User: The target is an Rpn family recombination-promoting nuclease/putative transposase from Burkholderiaceae, possibly one domain of it, and the binder is a nanobody.

Target: MIPPRFLRAVNNARPHGAHRYDLFGPKIGRRLTLFGRLALDLWVRLETDPHVVTYCERPLCIPDAKPPRVVDFWVRTHDDEKLCLVLQTAEARSVAQGGRLFPAFQLWSQTSSLQLQMIHPRELDDPQVLHENRIMMLRYLAGSYARPVEKLTSDVITACSDGATLAELERRFATVDPMLVRSAVFRLVLRGEVACPALAFEPLGPNTHLEPV

Starting nanobody: QVQLQESGGGLVQPGGSLRLSCAASGFTFGALHMSWVRQAPGEGREWVSGISWDGFWKDYADSVKGRFTIARDNVKNTLYLLMDSLKSDDTAVYYCAKHKSPRRRTRIDDFDSWGQGTQVTVSS

Predicted structure:
Amino acid sequence: MIPPRFLRAVNNARPHGAHRYDLFGPKIGRRLTLFGRLALDLWVRLETDPHVVTYCERPLCIPDAKPPRVVDFWVRTHDDEKLCLVLQTAEARSVAQGGRLFPAFQLWSQTSSLQLQMIHPRELDDPQVLHENRIMMLRYLAGSYARPVEKLTSDVITACSDGATLAELERRFATVDPMLVRSAVFRLVLRGEVACPALAFEPLGPNTHLEPV
Amino acid sequence: QVQLQESGGGLVQPGGSLRLSCAASGFTFGALHMSWVRQAPGEGREWVSGISWDGFWKDYADSVKGRFTIARDNVKNTLYLLMDSLKSDDTAVYYCAKHKSPRRRTRIDDFDSWGQGTQVTVSS
């Protein structure tokens, strides 16, 4: 495994008025602090996207930016590395009018094999059901982080080969801690190894349907 | 059964625009990354663009960056490619491709299903 290019946030101090979120990141195996709802929303996407391998919050400051501008995330995917910049209101307006933000920084990122991804806040407006389901899955993963589940995940994949509900899986593995069974199922969904077609439409529950990808 | 049906190709002059569509069925479209791939006559297949399952991540080959836009509609199970500023080098059969795994979007060997293709011809 190639080590992360960025290991720790450049500044953990809370900006004035920003809501603080203290979290555990299953993909990075450590605690982190995020400031503001948009950072939380992006983090939920990064942690629940099977394409994302790892990430680092606030990896660097954009050189010579006035006012000071911190990049929101560095992200390693299975294909590439990205720097994510969640656009502020004025920035989003400038981009919509054909302006280029931080042109020297964009050039530096290209020559460093980092793809600069500018994210409009509207792109983070997920359905509330999807957001709540993702948070629930992440809570299970955090709670079971240190427990070995690899045999259980293999058995769950096999059990899903003709489709199954979450309740059916829990009954099939009734000799296992139910929290661990759910953690194994959710880990497979978040890795993209099991599909949950209603994830964006219905709260996770006993009747949630799971099927092969 | 997985089905992918491309449409929207045609003959266009250099500098012109086309919009390709790919109708998908037989799998959970919104759970998988999708890509556009093209094949010029006598050439191997070239990955053009990929989009994550929820549309959040979009990636482009250097040869089309800034000119092509990928999009998806998970309600209609449809993948799109908006092609602007077309060049003669863009002449190819364009295919919609389904990934084997939700983990990769840029490797041609990672696809397990393809459509029939739609011909794009840019004629000077």

How does the starting design sit?

Reply: Mainly on its CDR2 and CDR3 loops. Numbering each chain sequentially, CDR2's Phe56 and Trp57 rest against a largely hydrophobic target patch including Leu42, Leu46 and Ile119. CDR3 runs past the target's His51, His78 and Asp79. All structures and outcomes here are computed rather than measured, so real binding may differ.

User: Real talk, are the nanobody mutations Trp57Phe and Arg105Asp bad news for binding?

Reply: Yes, predicted binding suffers badly. Trp57 normally touches target Leu46 and Cys84 and hydrogen-bonds to Asp49, a bond phenylalanine's ring cannot make. The mutant has no reliable placement, however, and neither mutation can be blamed alone.

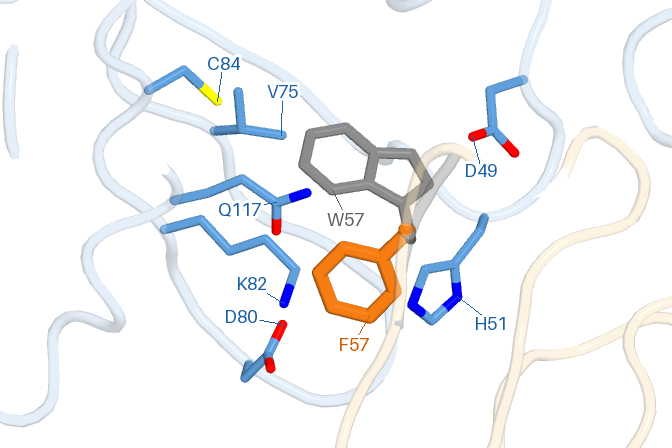
Trp57Phe overlaid on the earlier pose near target Asp49 and Cys84, with the old side chain gray, the new orange and target residues blue. Here and below, any dashes link polar atoms that lie close in one sampled model; the text follows the consensus of the predictions, so the two can differ.

User: What verdict would you give Arg104Tyr with Arg105Ile?

Reply: Very favourable; predicted binding rises sharply, making this the best design so far. Tyr104 gives up a salt bridge to target Asp79 but stays against His78. Ile105 still touches target His51 and keeps its backbone bond to Asp79, while removing a positive charge near Lys82. Relieving that repulsion may contribute.

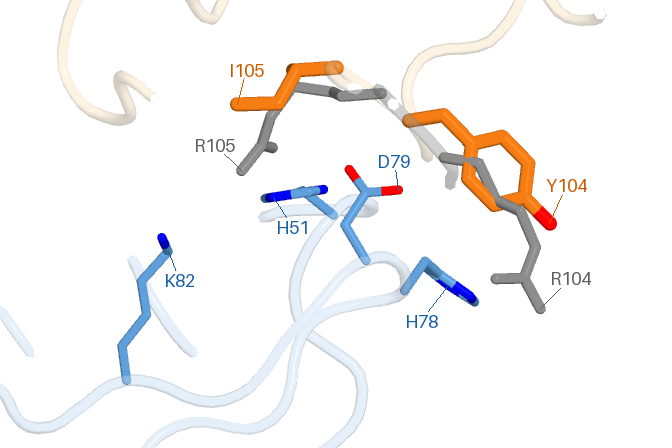
Arg104Tyr and Arg105Ile beside target His51, His78, Asp79 and Lys82.

User: How do Phe56Leu and Trp57Tyr look for binding?

Reply: Poor; modelled binding falls far below the best design so far, with no dependable pose. The original rings cover target Leu42, Leu46, Ile119 and Leu124, and smaller side chains may fill that surface less well.

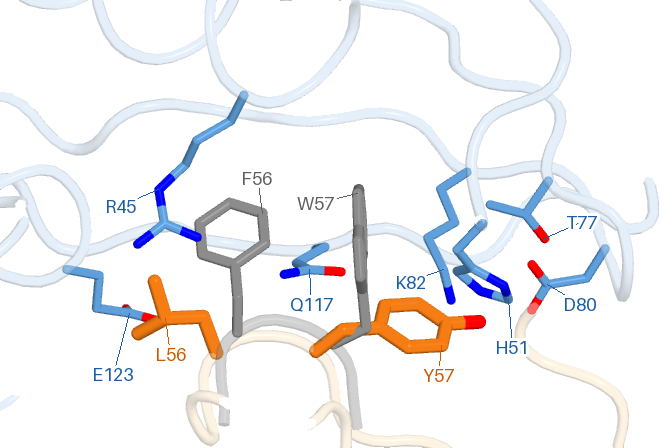
Phe56Leu and Trp57Tyr on the earlier pose, near target Arg45, Lys82 and Gln117.

User: Would Lys58Glu with Tyr104Trp be worth keeping?

Reply: No, predicted binding declines steeply. Lys58 only grazes target Gln115, and Tyr104 leans on target His78. Charge reversal or extra bulk could be responsible, but the mutant cannot be placed well enough to tell.

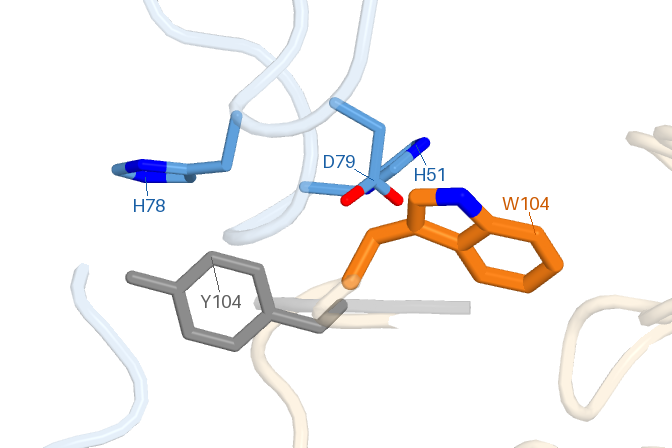
Tyr104Trp on the earlier pose, near target His78 and Asp79.

User: In which direction do Trp53Gln, Phe56Thr, Tyr104Arg and Thr106Asn push binding?

Reply: Far downward in the prediction. Gln53 and Thr56 gain hydrogen bonds to target Thr48 and Arg45, and Arg104 recovers its salt bridge to target Asp79. But Phe56's hydrophobic packing disappears, as do Thr106's hydrogen bonds to that aspartate. The new polar contacts apparently cannot compensate.

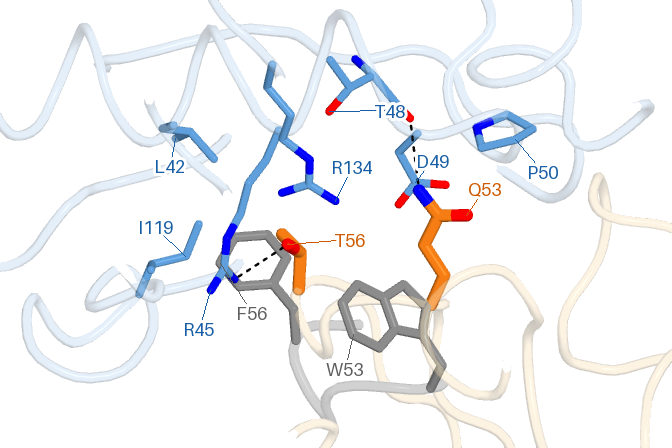
Phe56Thr and Trp53Gln among target Leu42, Arg45, Thr48 and Ile119.

User: Are Arg103Lys and Tyr104His bad news for binding?

Reply: No, good news: predicted binding rises greatly, and both mutations carry forward. Lys103 preserves arginine's salt bridge to target Glu193. His104 keeps a ring against target His78 and adds packing and a hydrogen bond with Asp79, a plausible source of the gain.

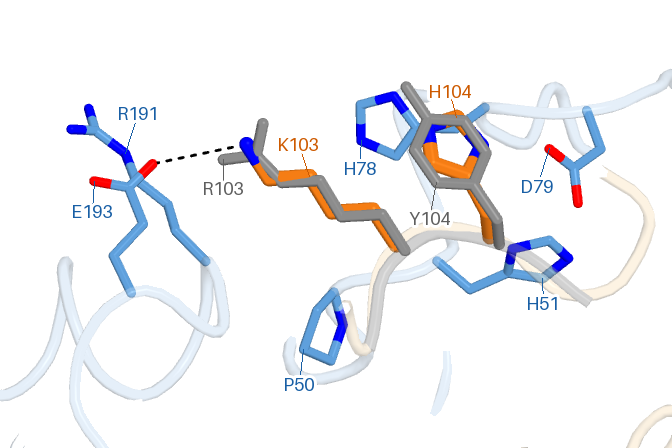
Arg103Lys and Tyr104His with target His78, Asp79 and Glu193.

User: What is your verdict on Asp54Tyr, Trp57Arg, His104Thr and Ile105Tyr?

Reply: Strongly unfavourable; computed binding drops and no clear pose emerges. Tyrosine cannot replace Asp54's salt bridge to target Arg45, and Arg57 would bring positive charge toward target Lys82. Any of the four mutations could contribute.

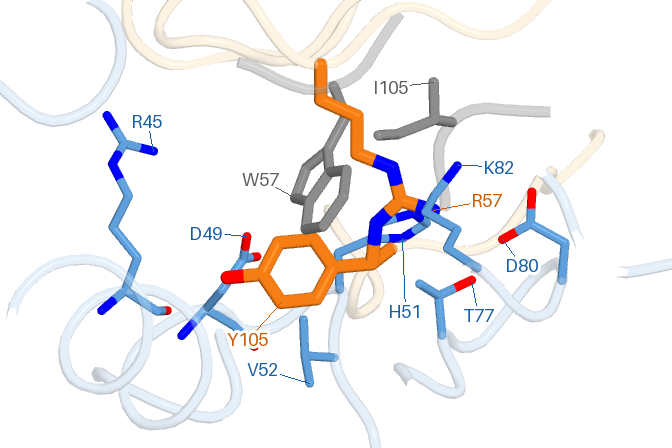
Trp57Arg and Ile105Tyr on the earlier pose, near target Asp49, His51 and Lys82.

User: How do Asp54Glu, Trp57Tyr, Pro102Leu and Arg107Ser look?

Reply: Poor; predicted binding deteriorates severely. Losing Trp57's fit between target Leu46, His51 and Lys82 is one suspect, but without a trustworthy pose the cause stays open.

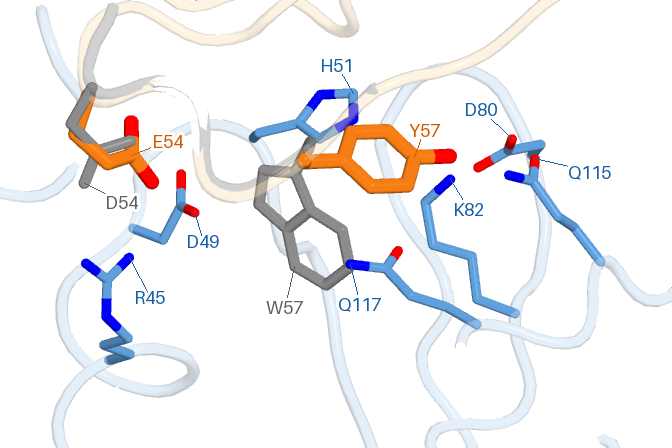
Trp57Tyr and Asp54Glu on the earlier pose, near target Arg45, Asp49 and Lys82.

User: If Lys100Arg, Pro102Leu, Lys103Arg and Phe111Ile were adopted, would they be worth keeping?

Reply: Yes, predicted binding improves, and this becomes the best design so far. Arg100 settles against target Val213, which lysine only brushed. Leu102 has the backbone NH that proline lacks and forms a backbone hydrogen bond with target His51. Arg103 adds contact with target Gly192, while Ile111 has no lasting target contact. The nanobody's Trp53 also gains packing against target Leu130 and Ala200. No single mutation can take the credit.

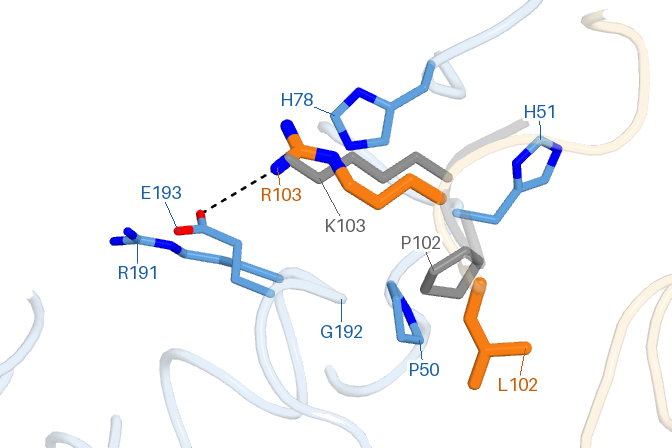
Lys103Arg and Pro102Leu with target Pro50, His51, Gly192 and Glu193.

User: Which way do Leu102Tyr and Ile105Tyr push binding?

Reply: Steeply downward, as modelled. Tyr102 reaches target Ala195 and Val213 but loses the backbone bond to His51. Tyr105 hydrogen-bonds to target Lys82, which loses its salt bridge with nanobody Asp59. These may be poor trades.

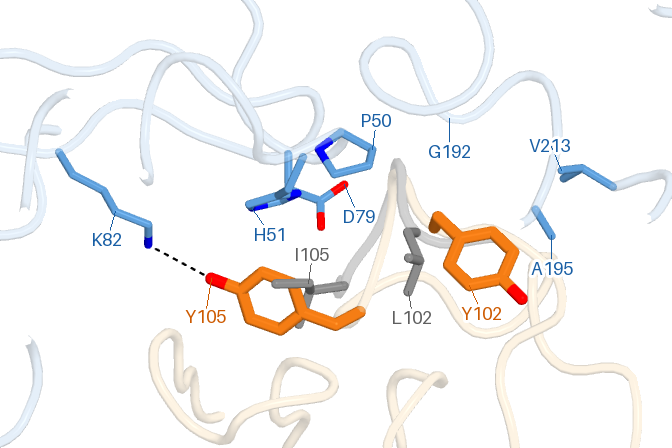
Leu102Tyr and Ile105Tyr with target His51, Lys82, Ala195 and Val213.

User: Is Trp57Glu with Arg100Tyr bad news?

Reply: Yes, expected binding suffers heavily, and the pose is uncertain. Glutamate would replace a large ring with a negative charge near target Asp49, probably a poor match. Arg100's contact with target Val213 may also be missed.

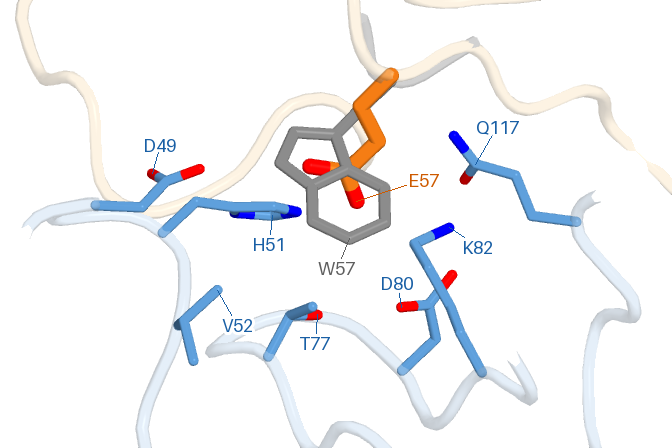
Trp57Glu on the earlier pose, near target Asp49, His51 and Lys82.

User: What verdict do Arg103Tyr and Ile105His get?

Reply: Unfavourable; predicted binding goes far down. His105 keeps isoleucine's contacts, but Tyr103 offers target Glu193 a hydrogen bond in place of a salt bridge. The pose shifts and nanobody Trp53 loses its packing, so the charge at 103 may help anchor the binder.

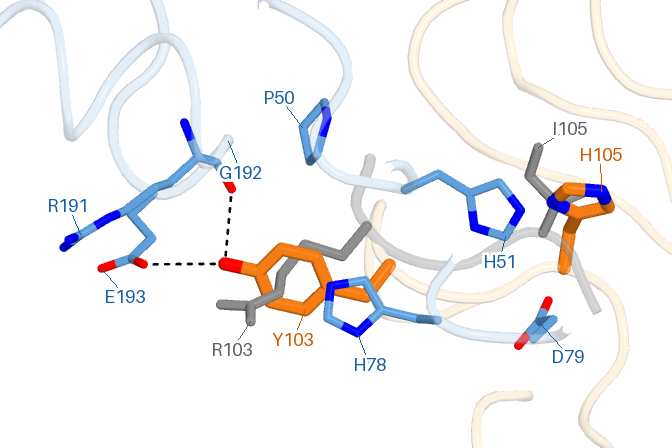
Arg103Tyr and Ile105His with target His51, Asp79 and Glu193.

User: How does Phe56Ile with Arg103Tyr look?

Reply: Poor; computed binding deteriorates greatly, leaving no convincing placement. The mutant removes both the ring lying against target Leu42 and Ile119 and the charge paired with target Glu193. Either loss could matter.

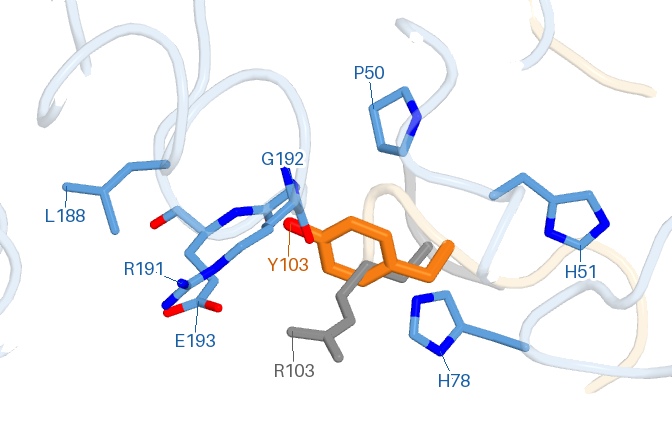
Arg103Tyr on the earlier pose, near target His78, Gly192 and Glu193.

User: Would Ser101Asn and Leu102Ala be worth adopting?

Reply: No, predicted binding declines sharply. Ala102 keeps the contact with target Pro50 and the backbone bond to His51, and Asn101 stays marginal, so local contacts explain little. Elsewhere, nanobody Trp53 loses target Ala200, and nanobody Asp59 loses its bridge to target Lys82.

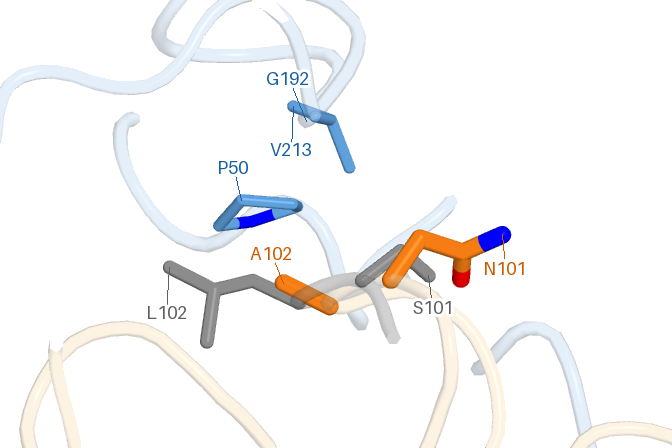
Leu102Ala and Ser101Asn beside target Pro50, Gly192 and Val213.

User: In which direction do His104Tyr and Asp109Glu push binding?

Reply: Nowhere much; predicted binding stays about level, and the best design so far stands. Tyr104 touches target His78 and Asp79 without histidine's hydrogen bond, suggesting that bond is dispensable here. Nanobody position 109 makes no consistent target contact either way.

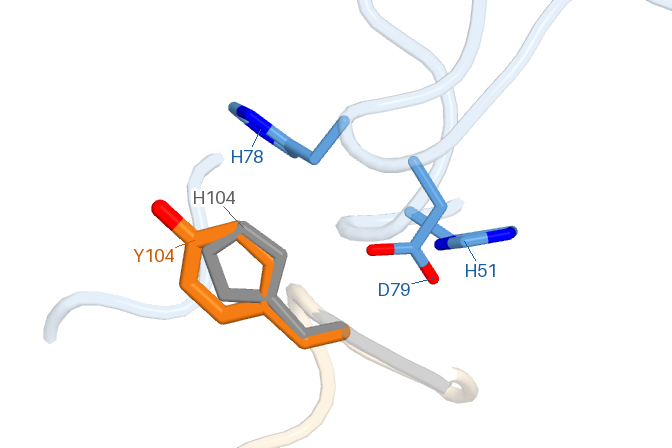
His104Tyr beside target His51, His78 and Asp79.

User: Are Asp54Trp and Ile105Tyr bad news for binding?

Reply: Yes, modelled binding suffers greatly. Trp54 hydrogen-bonds to target Asp126 and touches Pro127, Leu130 and Ala200, but forfeits the salt bridge to Arg45. Tyr105 again bonds to target Lys82 while nanobody Asp59's bridge disappears. The lost charge pairs may outweigh the added packing.

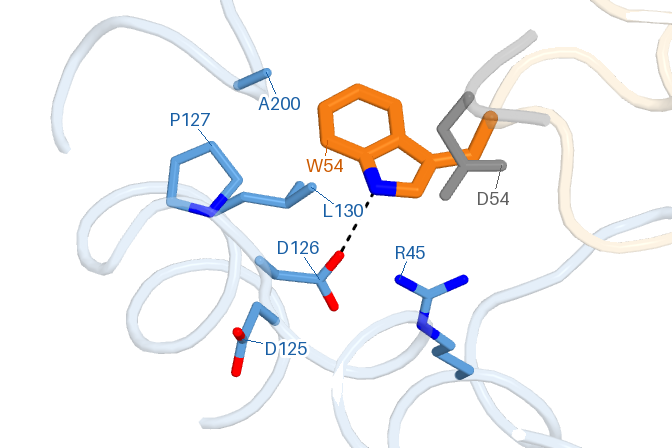
Asp54Trp among target Arg45, Asp126, Pro127 and Leu130.

User: What verdict would you give Asp54Phe with His104Leu?

Reply: Unfavourable; predicted binding plunges, with no settled pose. Phe54 cannot form a salt bridge with target Arg45, and Leu104 removes the ring beside target His78. Their effects cannot be separated.

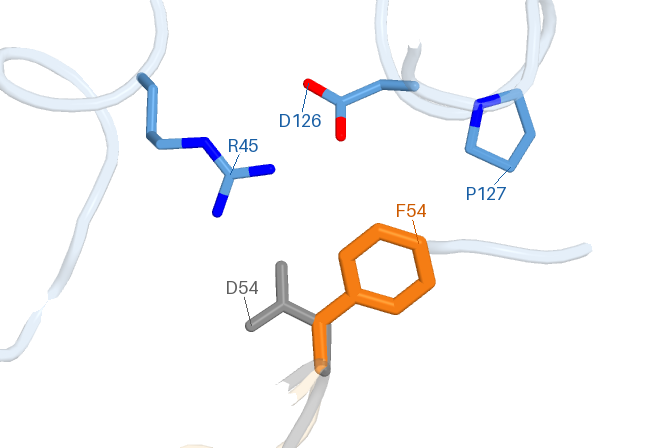
Asp54Phe on the earlier pose, near target Arg45, Asp126 and Pro127.

User: Which design comes out best overall?

Reply: The one differing from the start by Lys100Arg, Pro102Leu, Arg104His, Arg105Ile and Phe111Ile. It is predicted to bind far better, with a confidently modelled interface.

Its sequence: QVQLQESGGGLVQPGGSLRLSCAASGFTFGALHMSWVRQAPGEGREWVSGISWDGFWKDYADSVKGRFTIARDNVKNTLYLLMDSLKSDDTAVYYCAKHRSLRHITRIDDIDSWGQGTQVTVSS

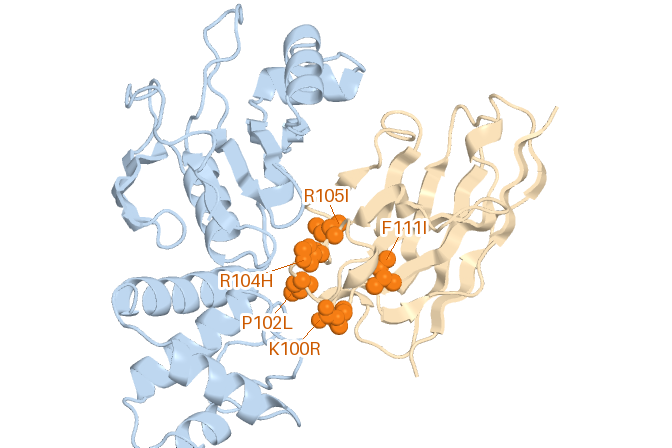
The whole complex, with the target pale blue, the nanobody pale orange and side chains differing from the start as orange spheres.

User: What does this target want from a binder?

Reply: In CDR2, the predictions favour Phe56 and Trp57 on the hydrophobic patch, flanked by acidic Asp54 and Asp59, which pair with target Arg45 and Lys82.

In CDR3, they favour a positive side chain at 103 for target Glu193, histidine or tyrosine at 104 against target His78, and uncharged isoleucine at 105 beside target His51. Arg100 and Leu102 supply packing, and Thr106 hydrogen-bonds to target Asp79.

They disfavour replacing the nanobody's Asp54, Phe56 or Trp57, or putting tyrosine at 103 or 105, even when new contacts appear. Because every mutant combines mutations, these preferences at individual positions remain inferences.